# A minibinder against 4-diphosphocytidyl-2-C-methyl-D-erythritol kinase

The binder in these designs covered a mostly helical surface of 4-diphosphocytidyl-2-C-methyl-D-erythritol kinase from Bacillota, where hydrophobic side chains lay among charged ones. All structures and outcomes here were predicted by computation, and none came from an experiment.

Target sequence: MKLKAYAKINLSLDVKGKRKDGYHELDMIMVPIDLYDLVNIELATEDRFTCNVEGLAMDSSNTVVKAATLMREVYHLDQKFHIHVEKNIPAQAGLAGGSSDGAAVMRGIRELCKLDVPIEELAMLSKRVGADVPFCVMAKSAVVQGIGEYITPFDVHCDFDILLVKPPMGVSTQQAFSMLDFSKCAHPSSMAVRKCLEEDRFEELAHCMGNSLEYSAFQLVSDIAKIKTELSEAGFEVVLMSGSGSTVFALTRNQALLNTQAEKMKAKGYFVAKTKIVKE

Starting design, an 89-residue minibinder: MKELVKELKEELKELKELAKKALKENDEDKIKEVRKKAYKLVLKLYHLAYKYKVKIDDDDDDDDDDEEEFDLAIELAEEAQDVAEKLNR

Backbone model:
């Protein structure tokens, strides 16, 4: 069985405050995008977890291993699995590649073992694997709240292309949150962004999108702000960092602009991808 | 459903005591038994949370109790999972 583990981007990210348990309260718009890892899952006589990236640990700390272990324990499964991941989503990029791999494992085991569990219930369970895993299990454009576990899907009726540009250095999500100053960072409205997406108001997105974590990430990796400025000056109306970074994305309906800037950014040695929201 | 949340909450209290005792006694058979029961309780609590979520989404009844019971079921599921994971040895 082969599954696509889609990346995501955050079209809105507001860090509302810090909870007493140390987690951050979030209000986000997340959308899956057509950049993905391939997750291969098959029944086997013993567990085997592999990937195409040398040095990436496939141990108990990996989201793939965590996901398989959790499914086996909660559903009391007798089955063993060979799971192989072909990684294409860059690490420490704000694109949730590892979380999406874990989610694909959970969905794949649900199908292989013919579990009669609603997908939303599976998403609730998945929070323990990782904060972004519930969204990746649902795999639909959504308002995401809480610490990542409250997911309200909605339909996107706004068409555009997406340019992804990532500098070589990534951002530690933990560091980005720890350096945050709630009085200085952006606090965008997820409802305003949702409304624009639902009602095909592309030009208005530029006025309501934002990401609280840019405050921290720009200090940690200065190339993020440089890329954002360069893309804005090139004519992209909407340019924002995804998640905790370091990926910057730009939205456009102008194919020539998209293609020209993709080539320019590739020539600088950045990771570059042209993509779209996954609507199915 | 509300009565079931209370029943499962009591089951969780009992499991916490059994887990504490099994770990103190270093009784591997009891540890495995309680761990299995904890994971079964995790499943029951997430299923119950899902049922409350469906009820909340299904109508516009002003029922703060349903939202409170949903939140409680999630909290209890997290606690049950904590118990189960402490017994992973």
């Amino acid at each position: 069985m082969k599954l696509k583990a889609y990346a995501k981007i955050n079209l809105s990210l507001d860090v509302k405050g810090k909870r007493k348990d140390g987690y951050h309260e979030l209000d986000m718009i997340m959308v899956p995008i057509d950049l993905y890892d391939l997750v291969n899952i098959e029944l086997a006589t013993e567990d085997r977890f592999t990937c195409n990236v040398e040095g990436l640990a496939m141990d108990s700390s990996n989201t793939v291993v965590k996901a398989a272990t959790l499914m086996r324990e909660v559903y009391h499964l007798d089955q063993k699995f060979h799971i192989h991941v072909e990684k294409n989503i860059p690490a420490q990029a704000g694109l949730a590649g590892g979380s999406s791999d874990g989610a694909a494992v959970m969905r794949g085991i649900r199908e292989l073992c013919k579990l009669d569990v609603p997908i939303e219930e599976l998403a609730m369970l998945s929070k323990r694997v990782g904060a972004d895993v519930p969204f990746c299990v649902m795999a639909k454009s959504a308002v995401v709240q809480g610490i990542g576990e409250y997911i309200t899907p909605f339909d996107v009726h706004c068409d555009f292309d997406i340019l992804l540009v990532k500098p070589p250095m990534g951002v530690s999500t933990q560091q980005a949150f720890s350096m945050l100053d709630f009085s200085k960072c952006a606090h965008p409205s997820s409802m305003a962004v949702r409304k624009c997406l639902e009602e095909d108001r592309f030009e208005e997105l530029a006025h309501c999108m934002g990401n609280s974590l840019e405050y921290s990430a720009f200090q940690l990796v200065s190339d993020i702000a440089k890329i954002k400025t360069e893309l804005s000056e090139a004519g992209f109306e909407v340019v924002l960092m995804s998640g905790s970074g370091s990926t910057v994305f730009a939205l456009t309906r102008n194919q020539a602009l998209l293609n020209t800037q993709a080539e320019k950014m590739k020539a600088k040695g950045y990771f570059v991808a042209k993509t779209k929201i996954v609507k199915e | 459903m509300k009565e079931l949340v209370k029943e499962l909450k009591e089951e969780l209290k009992e499991l916490k005591e059994l887990a504490k005792k099994a770990l103190k006694e270093n009784d591997e058979d009891k540890i495995k038994e309680v761990r299995k029961k904890a994971y079964k309780l995790v499943l029951k609590l997430y299923h119950l949370a899902y049922k409350y979520k469906v009820k909340i989404d299904d109508d516009d009844d002003d029922d703060d109790d349903d939202e409170e019971e949903f939140d409680l079921a999630i909290e209890l599921a997290e606690e049950a999972q904590d118990v189960a994971e402490k017994l992973n040895r």

One helical stretch of the target presented L70, E73, V74 and Y75, followed by H76 in a loop. Another presented E120, E121, M124, L125, K127 and R128, with the loop residue P118 and the strand residue Y150 nearby. The binder met this surface with its helices 2 and 3.

Each mutant was made from the best design so far, called the parent, and compared with it. Edits always refer to binder residues.

## Helices 2 and 3 across the target's surface

As a variant of the starting design, Y39L was predicted to be a much weaker binder. In helix 2, Y39 had lain against the target's E73 and V74. With leucine there, no reliable pose emerged, so there were no new contacts to inspect. Leucine is hydrophobic but shorter and without a ring, which suggested that greasiness alone was not enough here.

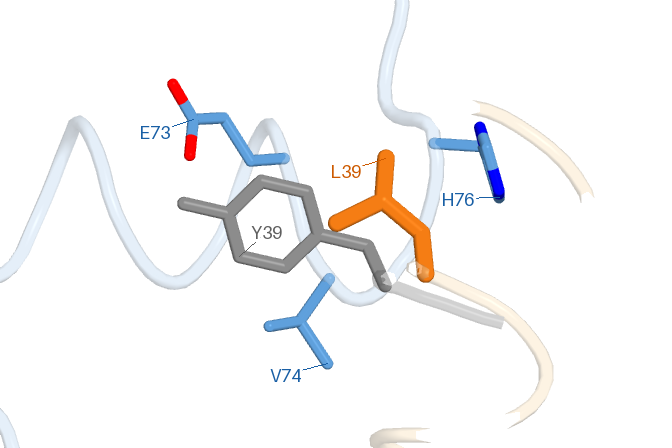
The Y39L edit near the target's E73, V74 and H76, with the old side chain in gray, the new one in orange and target residues in blue. Throughout, dashed lines are the polar contacts of just the one model drawn; the text goes by what most predictions agree on, which may be fewer bonds.

With E67K and Q81H installed, the design was expected to be a superior binder, and it became the parent. Both positions lay in helix 3. Position 67 made no lasting contact as either glutamate or lysine. Q81 had rested against the target's R128, and histidine kept that packing while adding a hydrogen bond, as an uncharged imidazole can by accepting one from arginine. Meanwhile the binder's E78 lost a backbone hydrogen bond to R128, and its E85 stopped packing there. The histidine offered the more visible explanation, but the two edits were never separated.

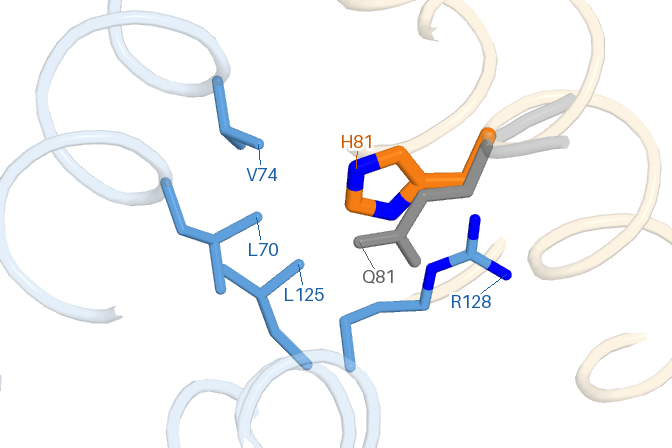
The Q81H edit among the target's L70, V74, L125 and R128.

For the binder carrying Y46H, the modelled association was disfavored relative to the parent. Y46, in helix 2, had covered the target's M124 and L125, whereas histidine reached only L125. The binder's I74 also lost touch with M124, although its K40 gained contact with the target's H76. The smaller, more polar ring probably covered this hydrophobic patch less well.

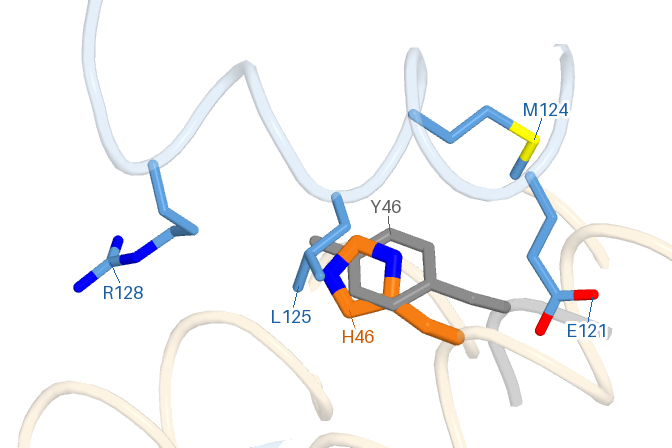
The Y46H edit beside the target's E121, M124, L125 and R128.

On the next prediction, Y50F together with E78H would make binding much weaker. Y50, in helix 2, had spread over the target's P118, E120, E121 and M124, while E78, in helix 3, had formed a salt bridge with R128. The mutant could not be placed on the target with confidence. It had given up both a hydroxyl near acidic residues and a negative charge near arginine, and either loss might have mattered.

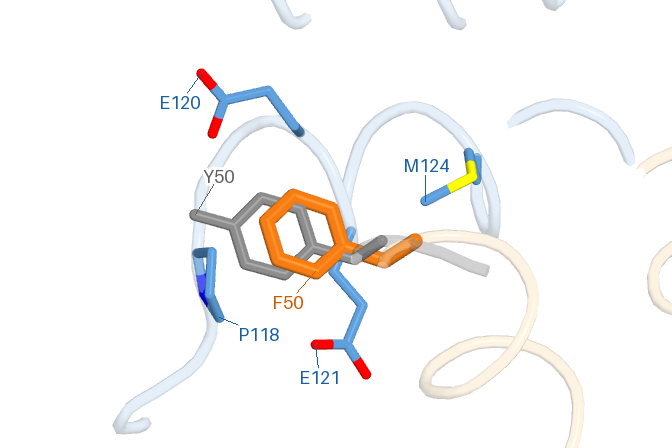
The Y50F edit next to the target's P118, E120, E121 and M124.

The variant combining Y39Q and F70L was computed to be a weaker binder than the parent. Glutamine left the tyrosine's partners, E73 and V74, to pack against and hydrogen-bond with the target's H76. In helix 3, leucine kept the phenylalanine's contacts with the target's M124 and Y150. The binder's E78 gained contacts with R128, but its E85 came close to the like-charged E73 of the target. Uncovering V74 was a plausible cost, though the smaller side chain at position 70 could also have contributed.

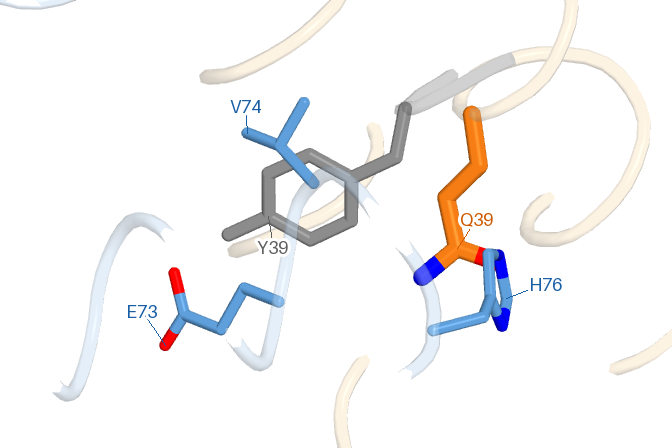
The Y39Q edit near the target's E73, V74 and H76.

## The flanks of the M124 patch

With D71E installed, the design was predicted to be a superior binder, and the edit was carried forward. Position 71 lay in helix 3, near the target's Y150. Glutamate kept the charge and extended its reach by a methylene, but neither side chain held a steady contact with the target. The contacts therefore did not explain the gain.

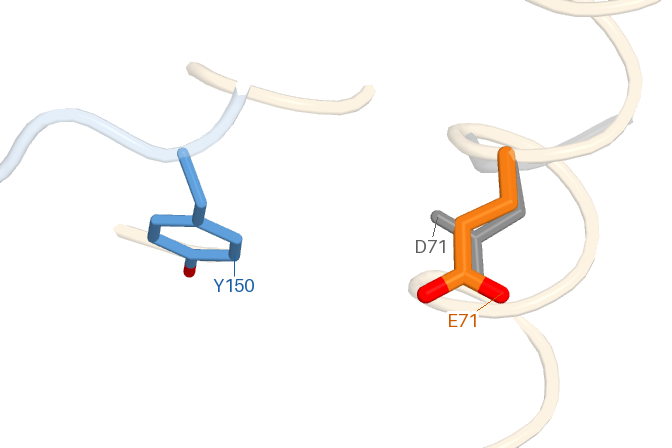
The D71E edit near the target's Y150.

For the binder carrying L43F, the predicted association was strongly disfavored. L43, in helix 2, had packed against the target's V74 and Y75. Phenylalanine touched the same residues, but the whole binder shifted. Its Y39 came off V74, and its K53 lost a salt bridge with the target's E120. The ring appeared to be too bulky for the space, so that accommodating it disturbed contacts along the helix.

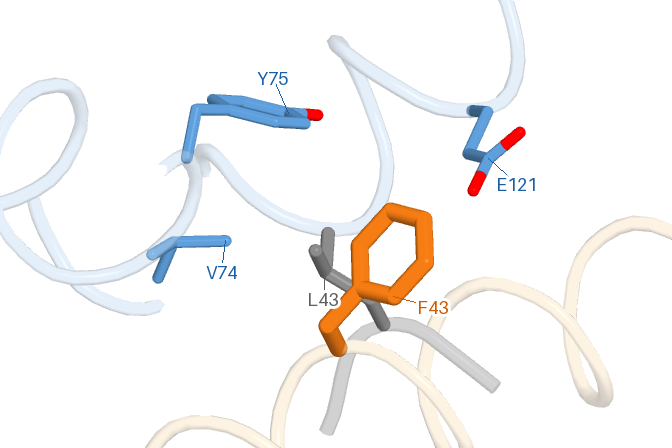
The L43F edit beside the target's V74, Y75 and E121.

According to the model, I74E would make binding weaker. The binder's I74, in helix 3, had packed against the target's M124. Glutamate only grazed M124 and Y150, and the salt bridge from the binder's K53 to E120 disappeared. A carboxylate prefers water or a positive partner, and it probably made a poor neighbor for methionine.

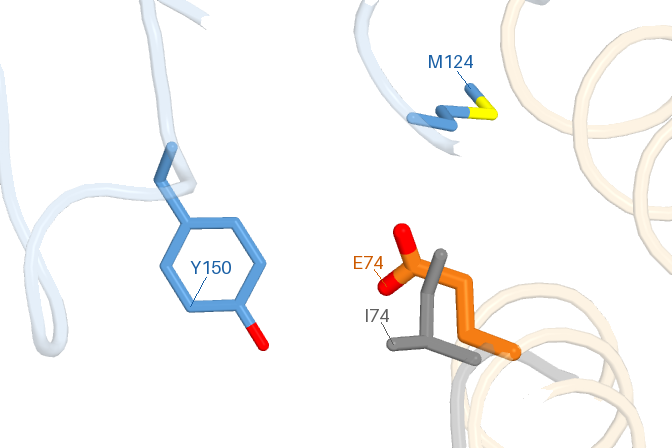
The I74E edit near the target's M124 and Y150.

## The charged rim and the surface around V74

As a variant of the parent, D82A was predicted to be a weaker binder. D82, in helix 3, had formed a salt bridge with the target's R128, which alanine hardly reached. No other contact changed, making the lost charge pair the likeliest cause.

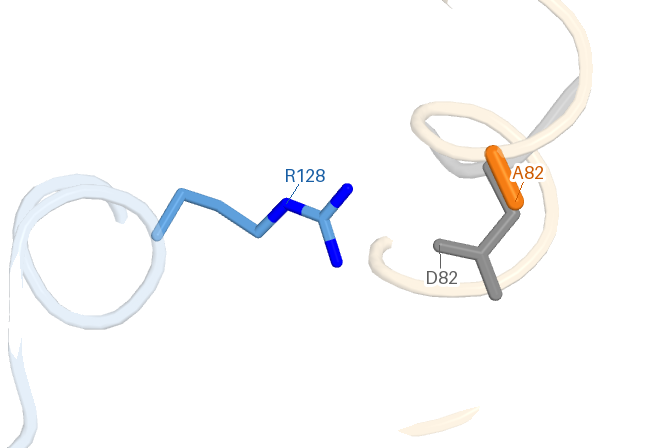
The D82A edit beside the target's R128.

With Y39R and A49W installed in helix 2, the design was expected to be a far inferior binder. Arginine packed against the target's E73 and H76 but left V74, and it formed no salt bridge despite the nearby acid. Tryptophan packed on the target's E120 and M124, where alanine had only brushed M124. The binder's H47 and Y50 stopped packing on E121, which its Y46 now touched, and K53 lost its bridge to E120. The added bulk may have displaced useful contacts, but its effect could not be separated from the loss of tyrosine.

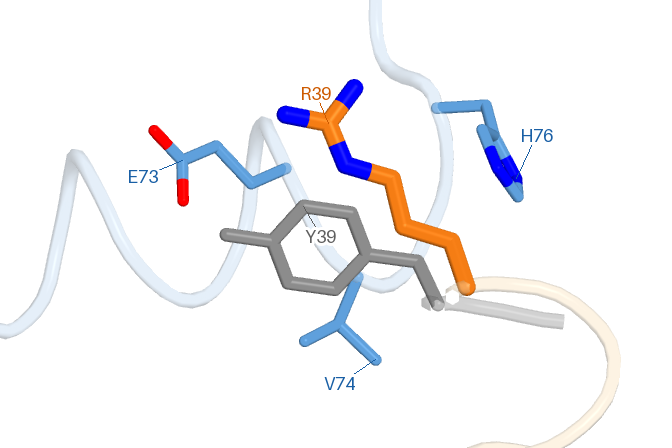
The Y39R edit near the target's E73, V74 and H76.

For the binder carrying L43G, the computed association was favored, and this mutant became the parent. Glycine gave up the leucine's packing on the target's V74 and Y75, making only glancing contact with V74 and E121. The binder's E78 regained a backbone hydrogen bond to R128, while its I74 lost contact with M124. Glycine usually destabilizes a helix, so a gain was notable. Together with L43F, it suggested that space here was tight and that removing the side chain let the binder settle more comfortably.

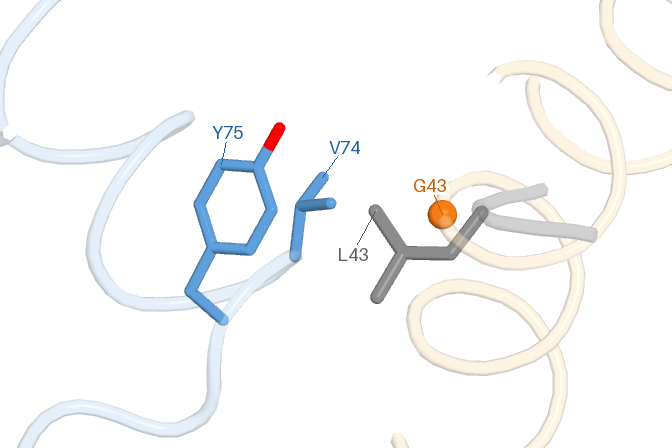
The L43G edit beside the target's V74 and Y75.

By prediction, Y39E would make binding much weaker. Glutamate still touched the target's E73, but it brought like charges together and no longer covered V74. In helix 3, H81 gained a hydrogen bond to the target's R128, while E78 lost its backbone hydrogen bond and E85 its salt bridge to that residue. Repulsion probably added to a problem shared by the replacements at position 39: none was seen to reproduce the tyrosine's packing on both E73 and V74.

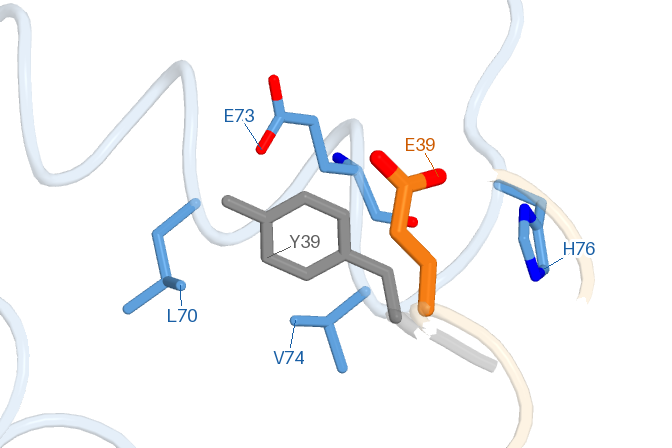
The Y39E edit among the target's L70, E73, V74 and H76.

## Helix 3 and the loop before it

The variant combining D60P and E78A was predicted to be a stronger binder, and both edits were kept. Position 60, in the acidic loop, had no stable contact before or after. E78 had formed a salt bridge with the target's K127 and a backbone hydrogen bond to R128, whereas alanine only skimmed R128. The binder's E85 also lost its bridge to R128. In exchange, the binder's V42, Y46 and I74 gained packing on the target's V74, R128 and M124, respectively. Closer packing may have outweighed the lost charge pairs, or proline may have helped by stiffening the loop. Neither edit was tried alone.

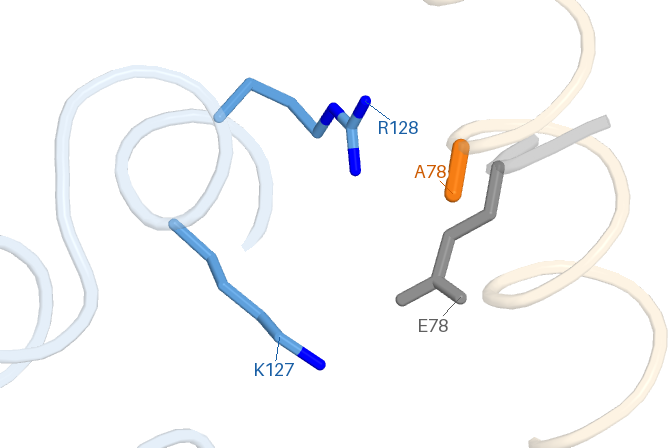
The E78A edit near the target's K127 and R128.

With K86A installed, the design was expected to be a roughly equivalent binder, and the parent was retained. Neither lysine nor alanine at this position, late in helix 3, kept contact with the target, which fitted the lack of effect.

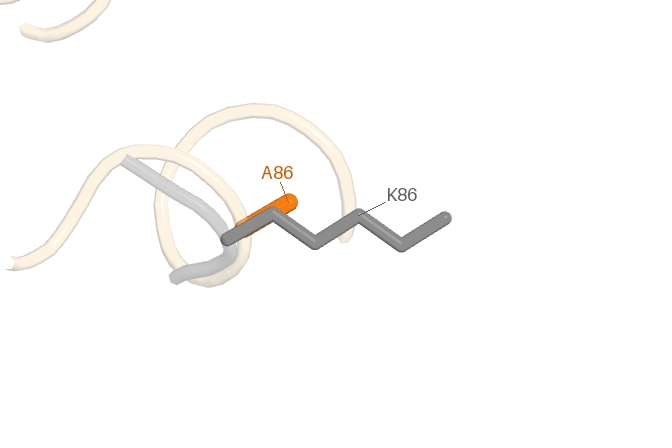
The K86A edit, with no target residue close enough to be drawn.

For the binder carrying E79Q, the modelled association was about on par with the parent, which again stayed. This helix 3 position did not steadily touch the target with or without its charge. The binder's H47 lost a backbone hydrogen bond to the target's E121, at no evident cost.

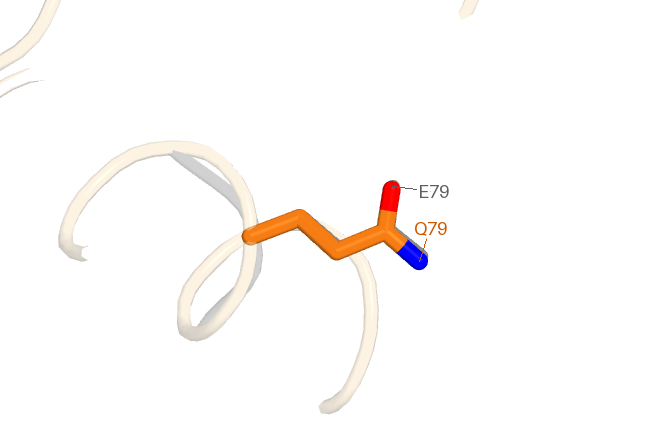
The E79Q edit, with no target residue near enough to be shown.

## The whole interface

The best design carried L43G, D60P, E67K, D71E, E78A and Q81H. It was predicted to bind far better than the starting design, with a confidently modelled interface. In this complex, the binder's E71 hydrogen-bonded to the target's Y150, a contact not seen when that edit was introduced.

Final design: MKELVKELKEELKELKELAKKALKENDEDKIKEVRKKAYKLVGKLYHLAYKYKVKIDDDPDDDDDDKEEFELAIELAAEAHDVAEKLNR

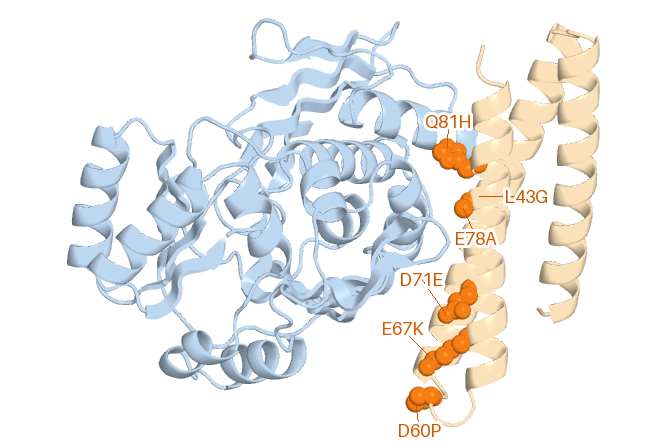
The whole final complex, with the target in pale blue, the binder in pale orange and side chains that differ from the start as orange spheres.

The predictions favored tyrosine at binder position 39, over the target's E73 and V74, and at position 46, over M124 and L125. They also favored a hydrophobic residue at binder position 74 beside M124. The binder's Y50 and F70 completed the cover of that methionine, although each was changed only alongside another edit. At the target's R128, they favored aspartate at position 82, and the preferred design paired it with histidine at 81 and alanine at 78. The binder's R35, H47 and K53 supplied polar partners for the target's E73, E121 and E120, but were never varied.

Position 43 did best with no side chain, while positions 79 and 86 tolerated the changes tried. The predictions argued against bulk at 43, an acid at 39 or 74, smaller side chains in place of Y39 or Y46, and removal of the charge at 82.